Biochemist: The site on this addiction module antitoxin, from the Bacteroidota/Chlorobiota group, mixes oily side chains with charged ones. How can a nanobody cover the first kind without leaving the second short of water or partners?

The target sequence is MSYTVIIVKSAKKQIIKLPAFAIKEIFKKLIELETTPFPHGYKKLSGFENLYRVRVGQYRIIYYVDNNILIITVVKIGHRKDVYRL

The starting nanobody is QVQLVESGGGVVQPGRSLRLSCAASGFISSIIIMGWYRQAPGKQRELVASILVEAGRTNYADSVKGRFTISRDNSKNTMYLQMNSLKPEDTAVYYCATLTDDDLDSEAYWGQGTQVTVSS

In silico complex, binder last:
């Protein structure tokens, strides 16, 4: 069973601003999600069905899994720096 | 911080329609998903419908598929739930909810709820 991973426009903009090593690691994780949508270290976000996050180094990928059409939608890339914002 | 205000609830006969609205304000740029939950007396709160803010992808509980439609007005930061062919089992308090990504542990925000009663 294989998923198609799509990345929303705002998440693409977040990715292109990252250092090259982080971009490589993020895409490696996205490729993994195609066959393993719930890899080690994933977390279901509270309050909503089908919404998850997974860590990649200092970053996290927030993604939505639609099992009916086998699409994973990456909705946000988070970074540890954002935790200092009040 | 996001504030949510629901409207559109009421008392209707079975088979009729209602349209719920949820207006969002505050730090709305951090909202990644919006949805409707409902809770009937003595029951657990359940997700009715959700919509991804940017992608527009929707999800529905099996019990409402084909009868309810969630949508969003991109220009007004407002989400809607069109509820057709209402049944007595749809009677519940309906809550608008969002999830933001302001930190590593995203938090859900909830409205105060609007009562929907379907009775003859």
């Amino acid at each position: 069973m294989s998923y198609t991973v799509i990345i929303v426009k705002s998440a693409k903009k977040q990715i292109i601003k990252l250092p090259a090593f982080a971009i490589k690691e993020i895409f490696k994780k996205l490729i993994e999600l195609e066959t393993t949508p719930f890899p080690h270290g994933y977390k279901k976000l509270s309050g909503f069905e089908n919404l998850y996050r997974v860590r990649v180094g200092q970053y996290r990928i927030i993604y939505y899994v639609d099992n009916n059409i086998l699409i994973i939608t990456v909705v946000k890339i988070g970074h540890r720096k954002d935790v200092y914002r009040l | 911080q996001v504030q949510l205000v629901e409207s559109g609830g009421g008392v209707v006969q079975p088979g009729r329609s209602l349209r719920l609205s949820c207006a969002a304000s505050g730090f709305i740029s951090s909202i990644i998903i919006m949805g409707w939950y409902r809770q009937a007396p003595g029951k657990q709160r359940e997700l009715v419908a959700s919509i991804l803010v940017e992608a527009g992808r929707t999800n529905y509980a099996d019990s409402v598929k084909g009868r309810f439609t969630i949508s969003r007005d991109n220009s007004k930061n407002t989400m809607y739930l069109q509820m057709n062919s209402l049944k007595p089992e749809d009677t519940a308090v309906y809550y608008c909810a969002t999830l933001t990504d302001d930190d590593l542990d995203s938090e859900a925000y909830w409205g105060q709820g609007t009562q929907v009663t379907v009775s003859s």

Structural biologist: Every structure and binding effect here is computed, not measured. Numbering is sequential along each chain, with no antibody scheme.

At the start, the binder's Ile33, Ser50 and Leu99 surround Phe48 in a target loop. CDR2 lies against the target's strand residues Tyr64, Thr73 and Val75, while an acidic CDR3 meets the target's Lys43, Arg60 and Lys76.

Biochemist: Would I32N/D101E/L104F tighten or loosen the grip on the target?

Structural biologist: Loosen it greatly, the prediction says. Originally, CDR1's Ile32 touches target Leu51, while CDR3's Asp101 meets target Ile62 and Lys76, and its Leu104 meets target Arg60. The variant cannot be placed reliably, so no single edit can be blamed.

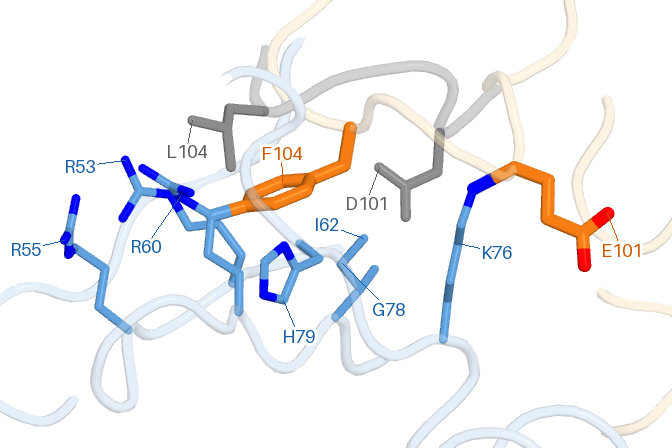
L104F and D101E near target Arg60 and Lys76, with old side chains gray, new ones orange and target residues blue. The close-ups each come from a single predicted structure, whose polar contacts are dashed; a bond that most other predictions lack is treated as absent in the text.

Biochemist: How does T98Y/L104D/D105Q compare in affinity with the current lead, still the starting design?

Structural biologist: It is predicted to fall short. In CDR3, residue 98 only grazes target Phe48 either way, Asp104 trades target Arg60 for Arg80, and neutral Gln105 gives up the salt bridge to target Lys43. Several CDR2 contacts also go, which may add to the cost.

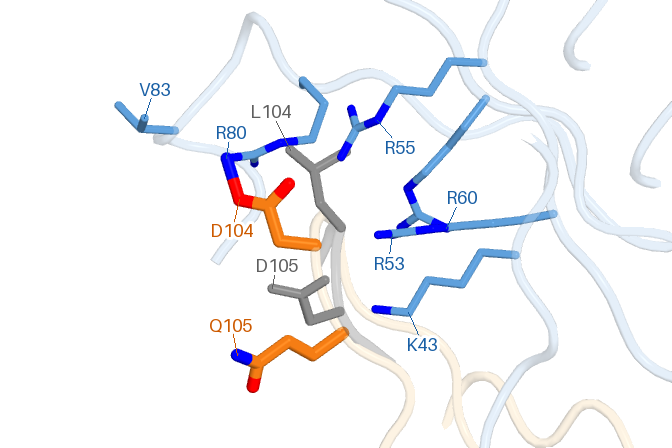
L104D and D105Q with target Lys43, Arg60 and Arg80.

Biochemist: What's the binding outcome of L52W/E54M/S106L?

Structural biologist: A large predicted reduction, with no dependable pose. In CDR2, Leu52 had fitted against target Tyr64, Thr73 and Val75, and Glu54 had hydrogen-bonded to target Lys9 and Ser10. Tryptophan may be too bulky, and methionine cannot replace a carboxylate's bonds. Binder Ser106 had no stable contact.

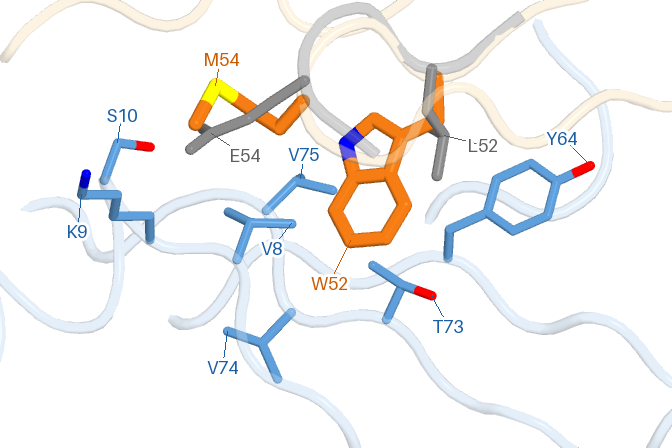
L52W and E54M laid onto the earlier pose, near target Ser10, Tyr64 and Val75.

Biochemist: Would L52Y/E54Y/L104E strengthen or weaken the hold?

Structural biologist: Weaken it sharply, as modelled. The same CDR2 pair becomes aromatic, and the binder's leucine beside target Arg60 becomes acidic. Crowding and lost hydrogen bonds are plausible, though there is no trustworthy pose to show them.

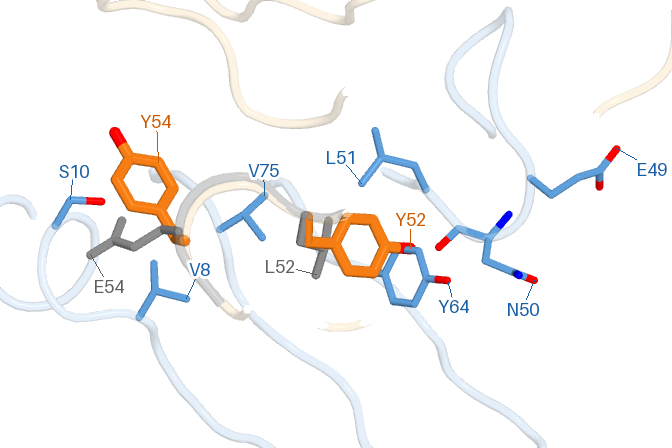
L52Y and E54Y laid onto the earlier pose, near target Val8, Ser10 and Tyr64.

Biochemist: How does I33M/D101S/S106A measure up against the current lead?

Structural biologist: Its computed affinity is lower. CDR1's Met33 keeps target Phe48 and adds Leu51 and Tyr64, but binder Ser101 lacks the old contact with target Ile62, and binder Ala106 merely brushes target Leu45. The binder's Arg57 and Leu99 also leave target Tyr64 and Leu45, respectively, so the losses may outweigh the gains.

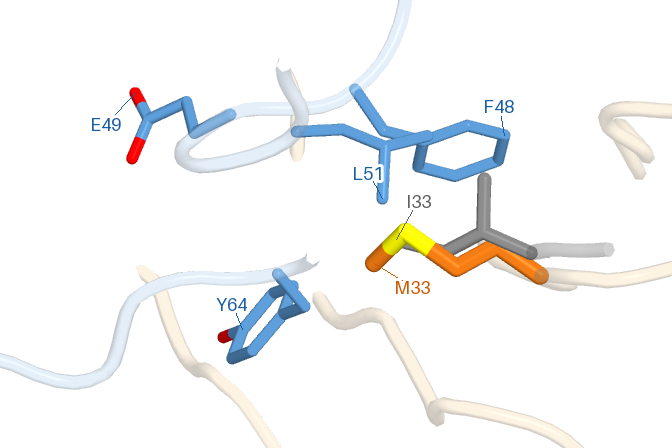
I33M with target Phe48, Leu51 and Tyr64.

Biochemist: What does L99K do to binding?

Structural biologist: A reduction is predicted. This CDR3 leucine had rested on target Leu45 and Phe48. Lysine hydrogen-bonds to target Ser46 instead, the pose shifts, and framework Tyr37 loses its bond to the backbone of target Gly47. The new polar contacts apparently fail to compensate.

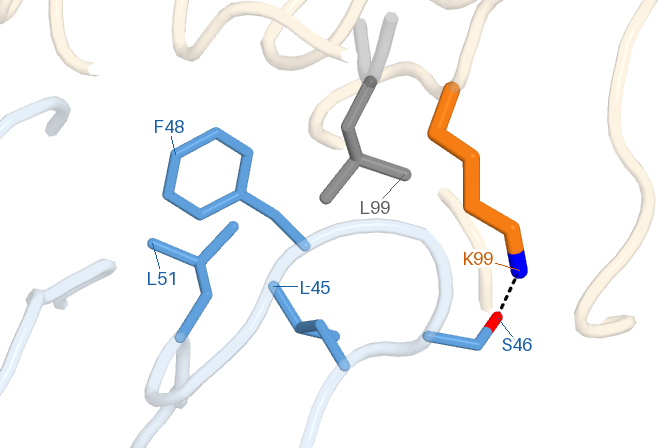
L99K with target Leu45, Ser46 and Phe48.

Biochemist: Would L104V tighten or loosen the grip?

Structural biologist: Tighten it, by prediction, so this becomes the current lead. Leucine had lain against target Arg60 and bonded to it through its backbone. Valine only skims that arginine, but binder Asp103 gains a backbone-to-backbone hydrogen bond with target His79. The shorter, branched side chain may let CDR3 settle differently.

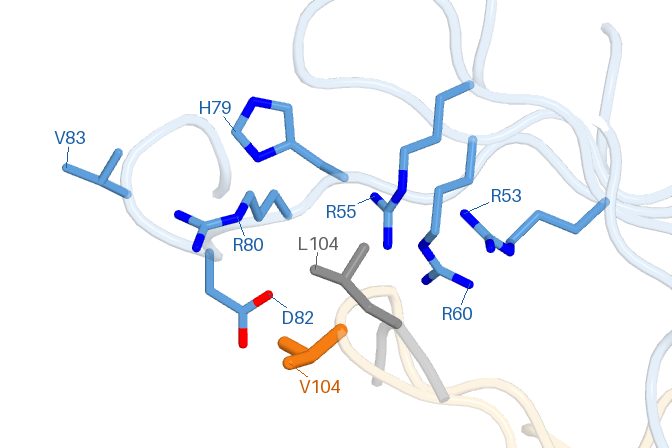
L104V with target Arg60 and His79.

Biochemist: How does adding A55S compare with that lead?

Structural biologist: It is expected to bind less well. CDR2's Ala55 lightly touches target Val8 and Thr73, whereas serine holds no lasting contact, and framework Leu47 comes off target Phe48. A hydroxyl may prefer water to that partly nonpolar spot.

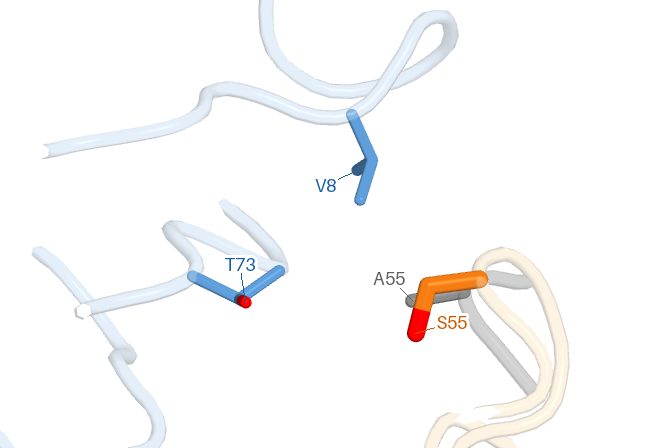
A55S with target Val8 and Thr73.

Biochemist: What's the binding outcome of R57T/L99K/A108P?

Structural biologist: A predicted improvement, and all three edits are carried forward. CDR2's Thr57 keeps target Tyr64 but drops Asp66. In CDR3, Lys99 now retains packing against target Leu45 and Phe48 while bonding to the Ser46 backbone, and Pro108 covers target Gly47 and Phe48, where alanine had no steady partner.

Lysine offers both a hydrocarbon stem and a polar tip. Since it hurt alone in an earlier background, its value seems to depend on its neighbours.

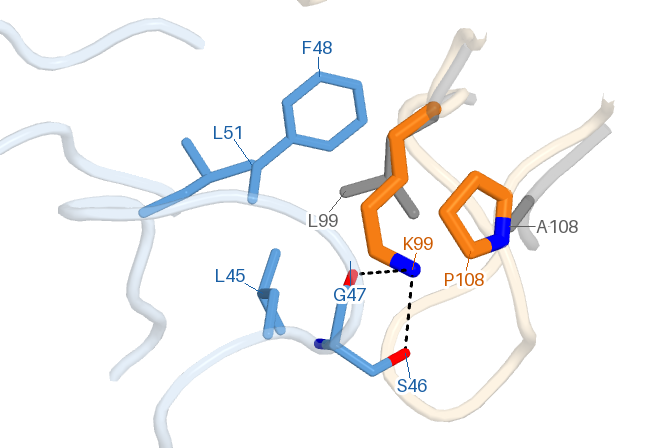
L99K and A108P with target Leu45, Ser46, Gly47 and Phe48.

Biochemist: Would S106G firm up or relax the hold?

Structural biologist: Neither, the prediction suggests, so the current lead stays. This CDR3 residue bonds to target Ser46 through its backbone, which glycine also does.

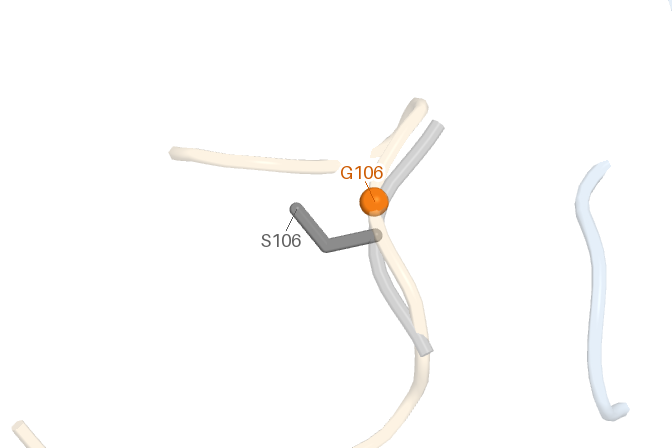
S106G, with no target residue close enough to draw.

Biochemist: Where does I32V stand against the current lead?

Structural biologist: Below it in predicted affinity. Binder Ile32 just reaches target Leu51, Ile62 and Val75. Valine, a carbon shorter, loses that touch, and binder Asp101 loses its backbone bond to target Arg60. Even light hydrophobic contact seems to matter here.

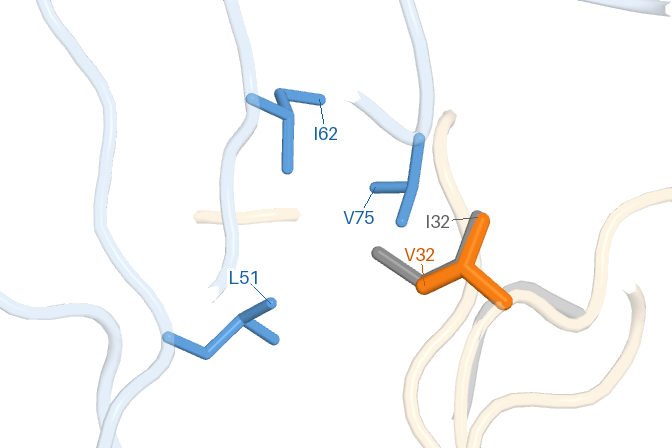
I32V with target Leu51, Ile62 and Val75.

Biochemist: What happens to binding with N59K/A97W/K99F?

Structural biologist: A steep computed drop, with no reliable placement. Binder Asn59 had sat lightly by target Glu49, and binder Ala97 and Lys99 by target Phe48. Two added aromatics might crowd that ring, and phenylalanine cannot make lysine's hydrogen bond.

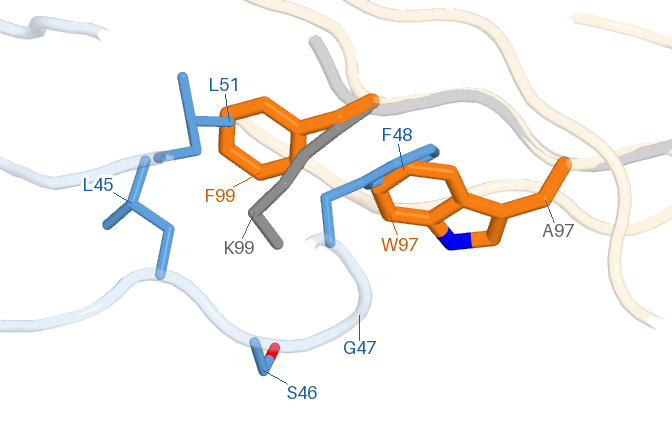
A97W and K99F laid onto the earlier pose, near target Leu45 and Phe48.

Biochemist: Would D102E tighten or loosen the grip?

Structural biologist: Likely neither, as modelled, and it is not kept. CDR3's Asp102 only grazes target Arg60 and glutamate finds no regular partner, so little seems at stake.

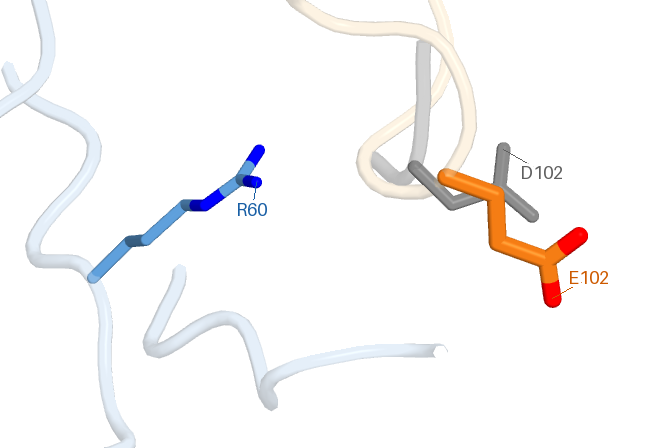
D102E with target Arg60.

Biochemist: How does I32N/K99F/D102V compare with the current lead?

Structural biologist: It falls far short in predicted affinity. Each new side chain finds target partners: Lys76 for binder Asn32, the patch around Phe48 for binder Phe99, and Ile62, Lys76 and Gly78 for binder Val102. But the lysine's hydrogen bond goes, binder Leu47 and Ser50 leave target Phe48, and binder Thr57 leaves target Tyr64. The new packing may displace a better fit.

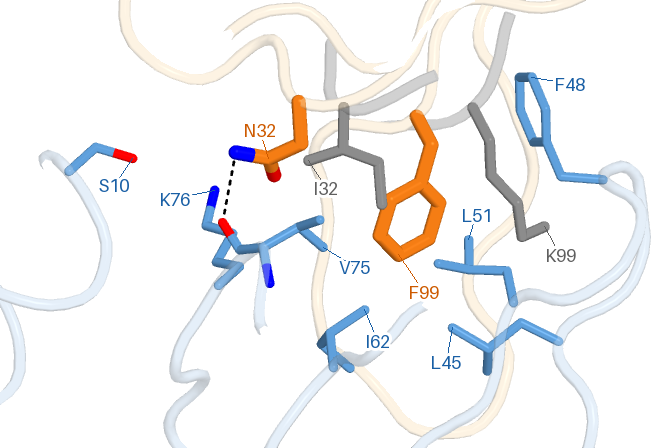
I32N and K99F with target Phe48, Leu51 and Lys76.

Biochemist: What's the binding outcome of G35R/D101E/S106G?

Structural biologist: A large predicted reduction, and the pose is uncertain. CDR1's Gly35 lies close to target Phe48, perhaps leaving no room for arginine, while lengthening binder Asp101 could disturb its salt bridge with target Lys76. S106G was neutral alone, which casts suspicion on the other two.

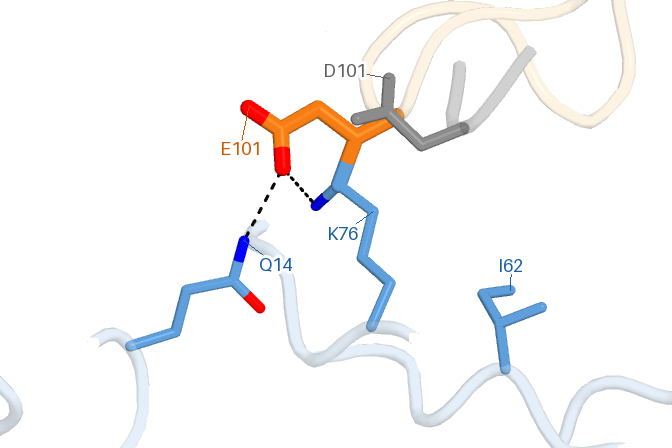
D101E with target Gln14, Ile62 and Lys76.

Biochemist: Would T58R/D102R/E107D strengthen or weaken the hold?

Structural biologist: Neither is expected, so the current lead stands. Binder residue 58 loses a faint contact with target Tyr64, Arg102 brushes target Asp82 and Arg85 instead of Arg60, and residue 107 still skims target Ser46. These positions appear peripheral in this pose, although binder Val104 does slip off target Arg60.

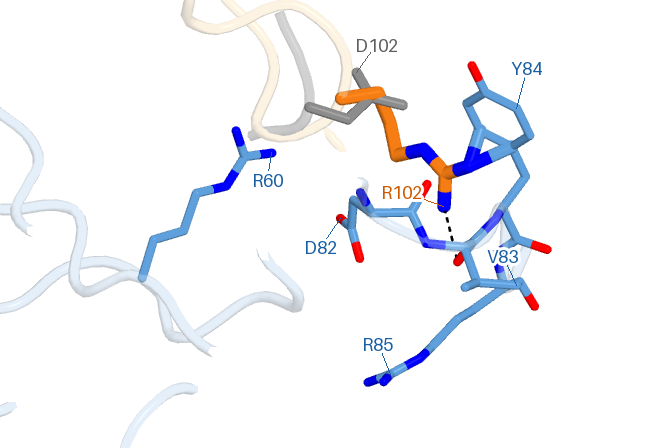
D102R with target Arg60, Asp82 and Arg85.

Biochemist: How does I28T/D101S/D105E compare in affinity?

Structural biologist: It is predicted to outperform the current lead, and replaces it. Binder Asp105 had paired with target Lys43. The longer Glu105 forms salt bridges with target Arg53 and Arg60 and lies along Leu45 and Ile62. Binder Ser101 meets target Lys76 through a backbone hydrogen bond in place of a salt bridge, and CDR1's residue 28 stays out of steady contact.

Elsewhere, binder Tyr37 gains target Phe48 and binder Asn59 bonds to target Glu49, while binder Lys99 and Val104 release target Leu45. Glutamate's reach is an attractive explanation, but no variant isolates it.

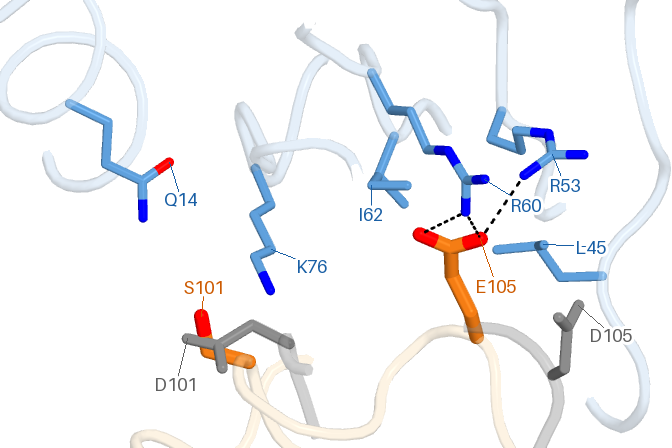
D105E and D101S near target Arg53, Arg60 and Lys76, with the old binder laid onto the new pose.

Biochemist: Which design is best overall?

Structural biologist: That one, carrying I28T/R57T/L99K/D101S/L104V/D105E/A108P. It is predicted to bind far better than the start, with a confidently modelled interface.

Its sequence is QVQLVESGGGVVQPGRSLRLSCAASGFTSSIIIMGWYRQAPGKQRELVASILVEAGTTNYADSVKGRFTISRDNSKNTMYLQMNSLKPEDTAVYYCATKTSDDVESEPYWGQGTQVTVSS

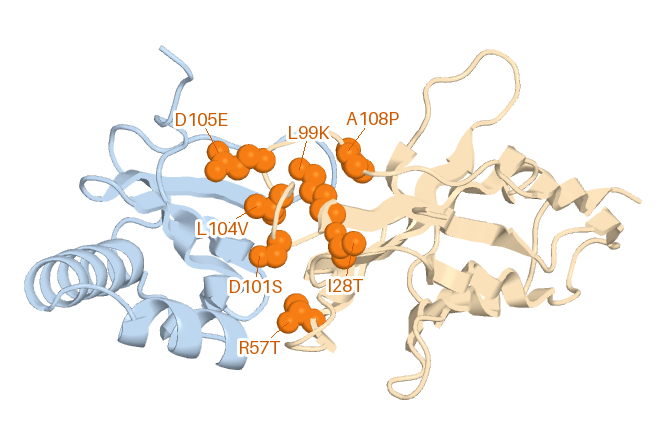
The final complex, with the target pale blue, the binder pale orange and side chains that differ from the start as orange spheres.

Biochemist: So what does this target want from a binder?

Structural biologist: The predictions favor a snug enclosure for target Phe48, built from the binder's Ile33, Tyr37, Leu47, Ser50, Ala97, Lys99 and Pro108, with the lysine favored only in the company of Thr57, Val104 and Pro108. On the target's strands they favor moderate aliphatic side chains, namely binder Ile32, Leu52 and Val104. They also favor well-placed carboxylates: binder Glu54 at target Lys9 and Ser10, and binder Glu105 at target Arg53 and Arg60.

They disfavor shortening binder Ile32 or making Ala55 polar. Bulky replacements at binder positions 35, 52, 54, 97 and 99, and glutamate at 101, also look risky, though each appears only alongside other edits. Above all, they caution against new contacts that unseat the packing already around target Phe48 and Tyr64.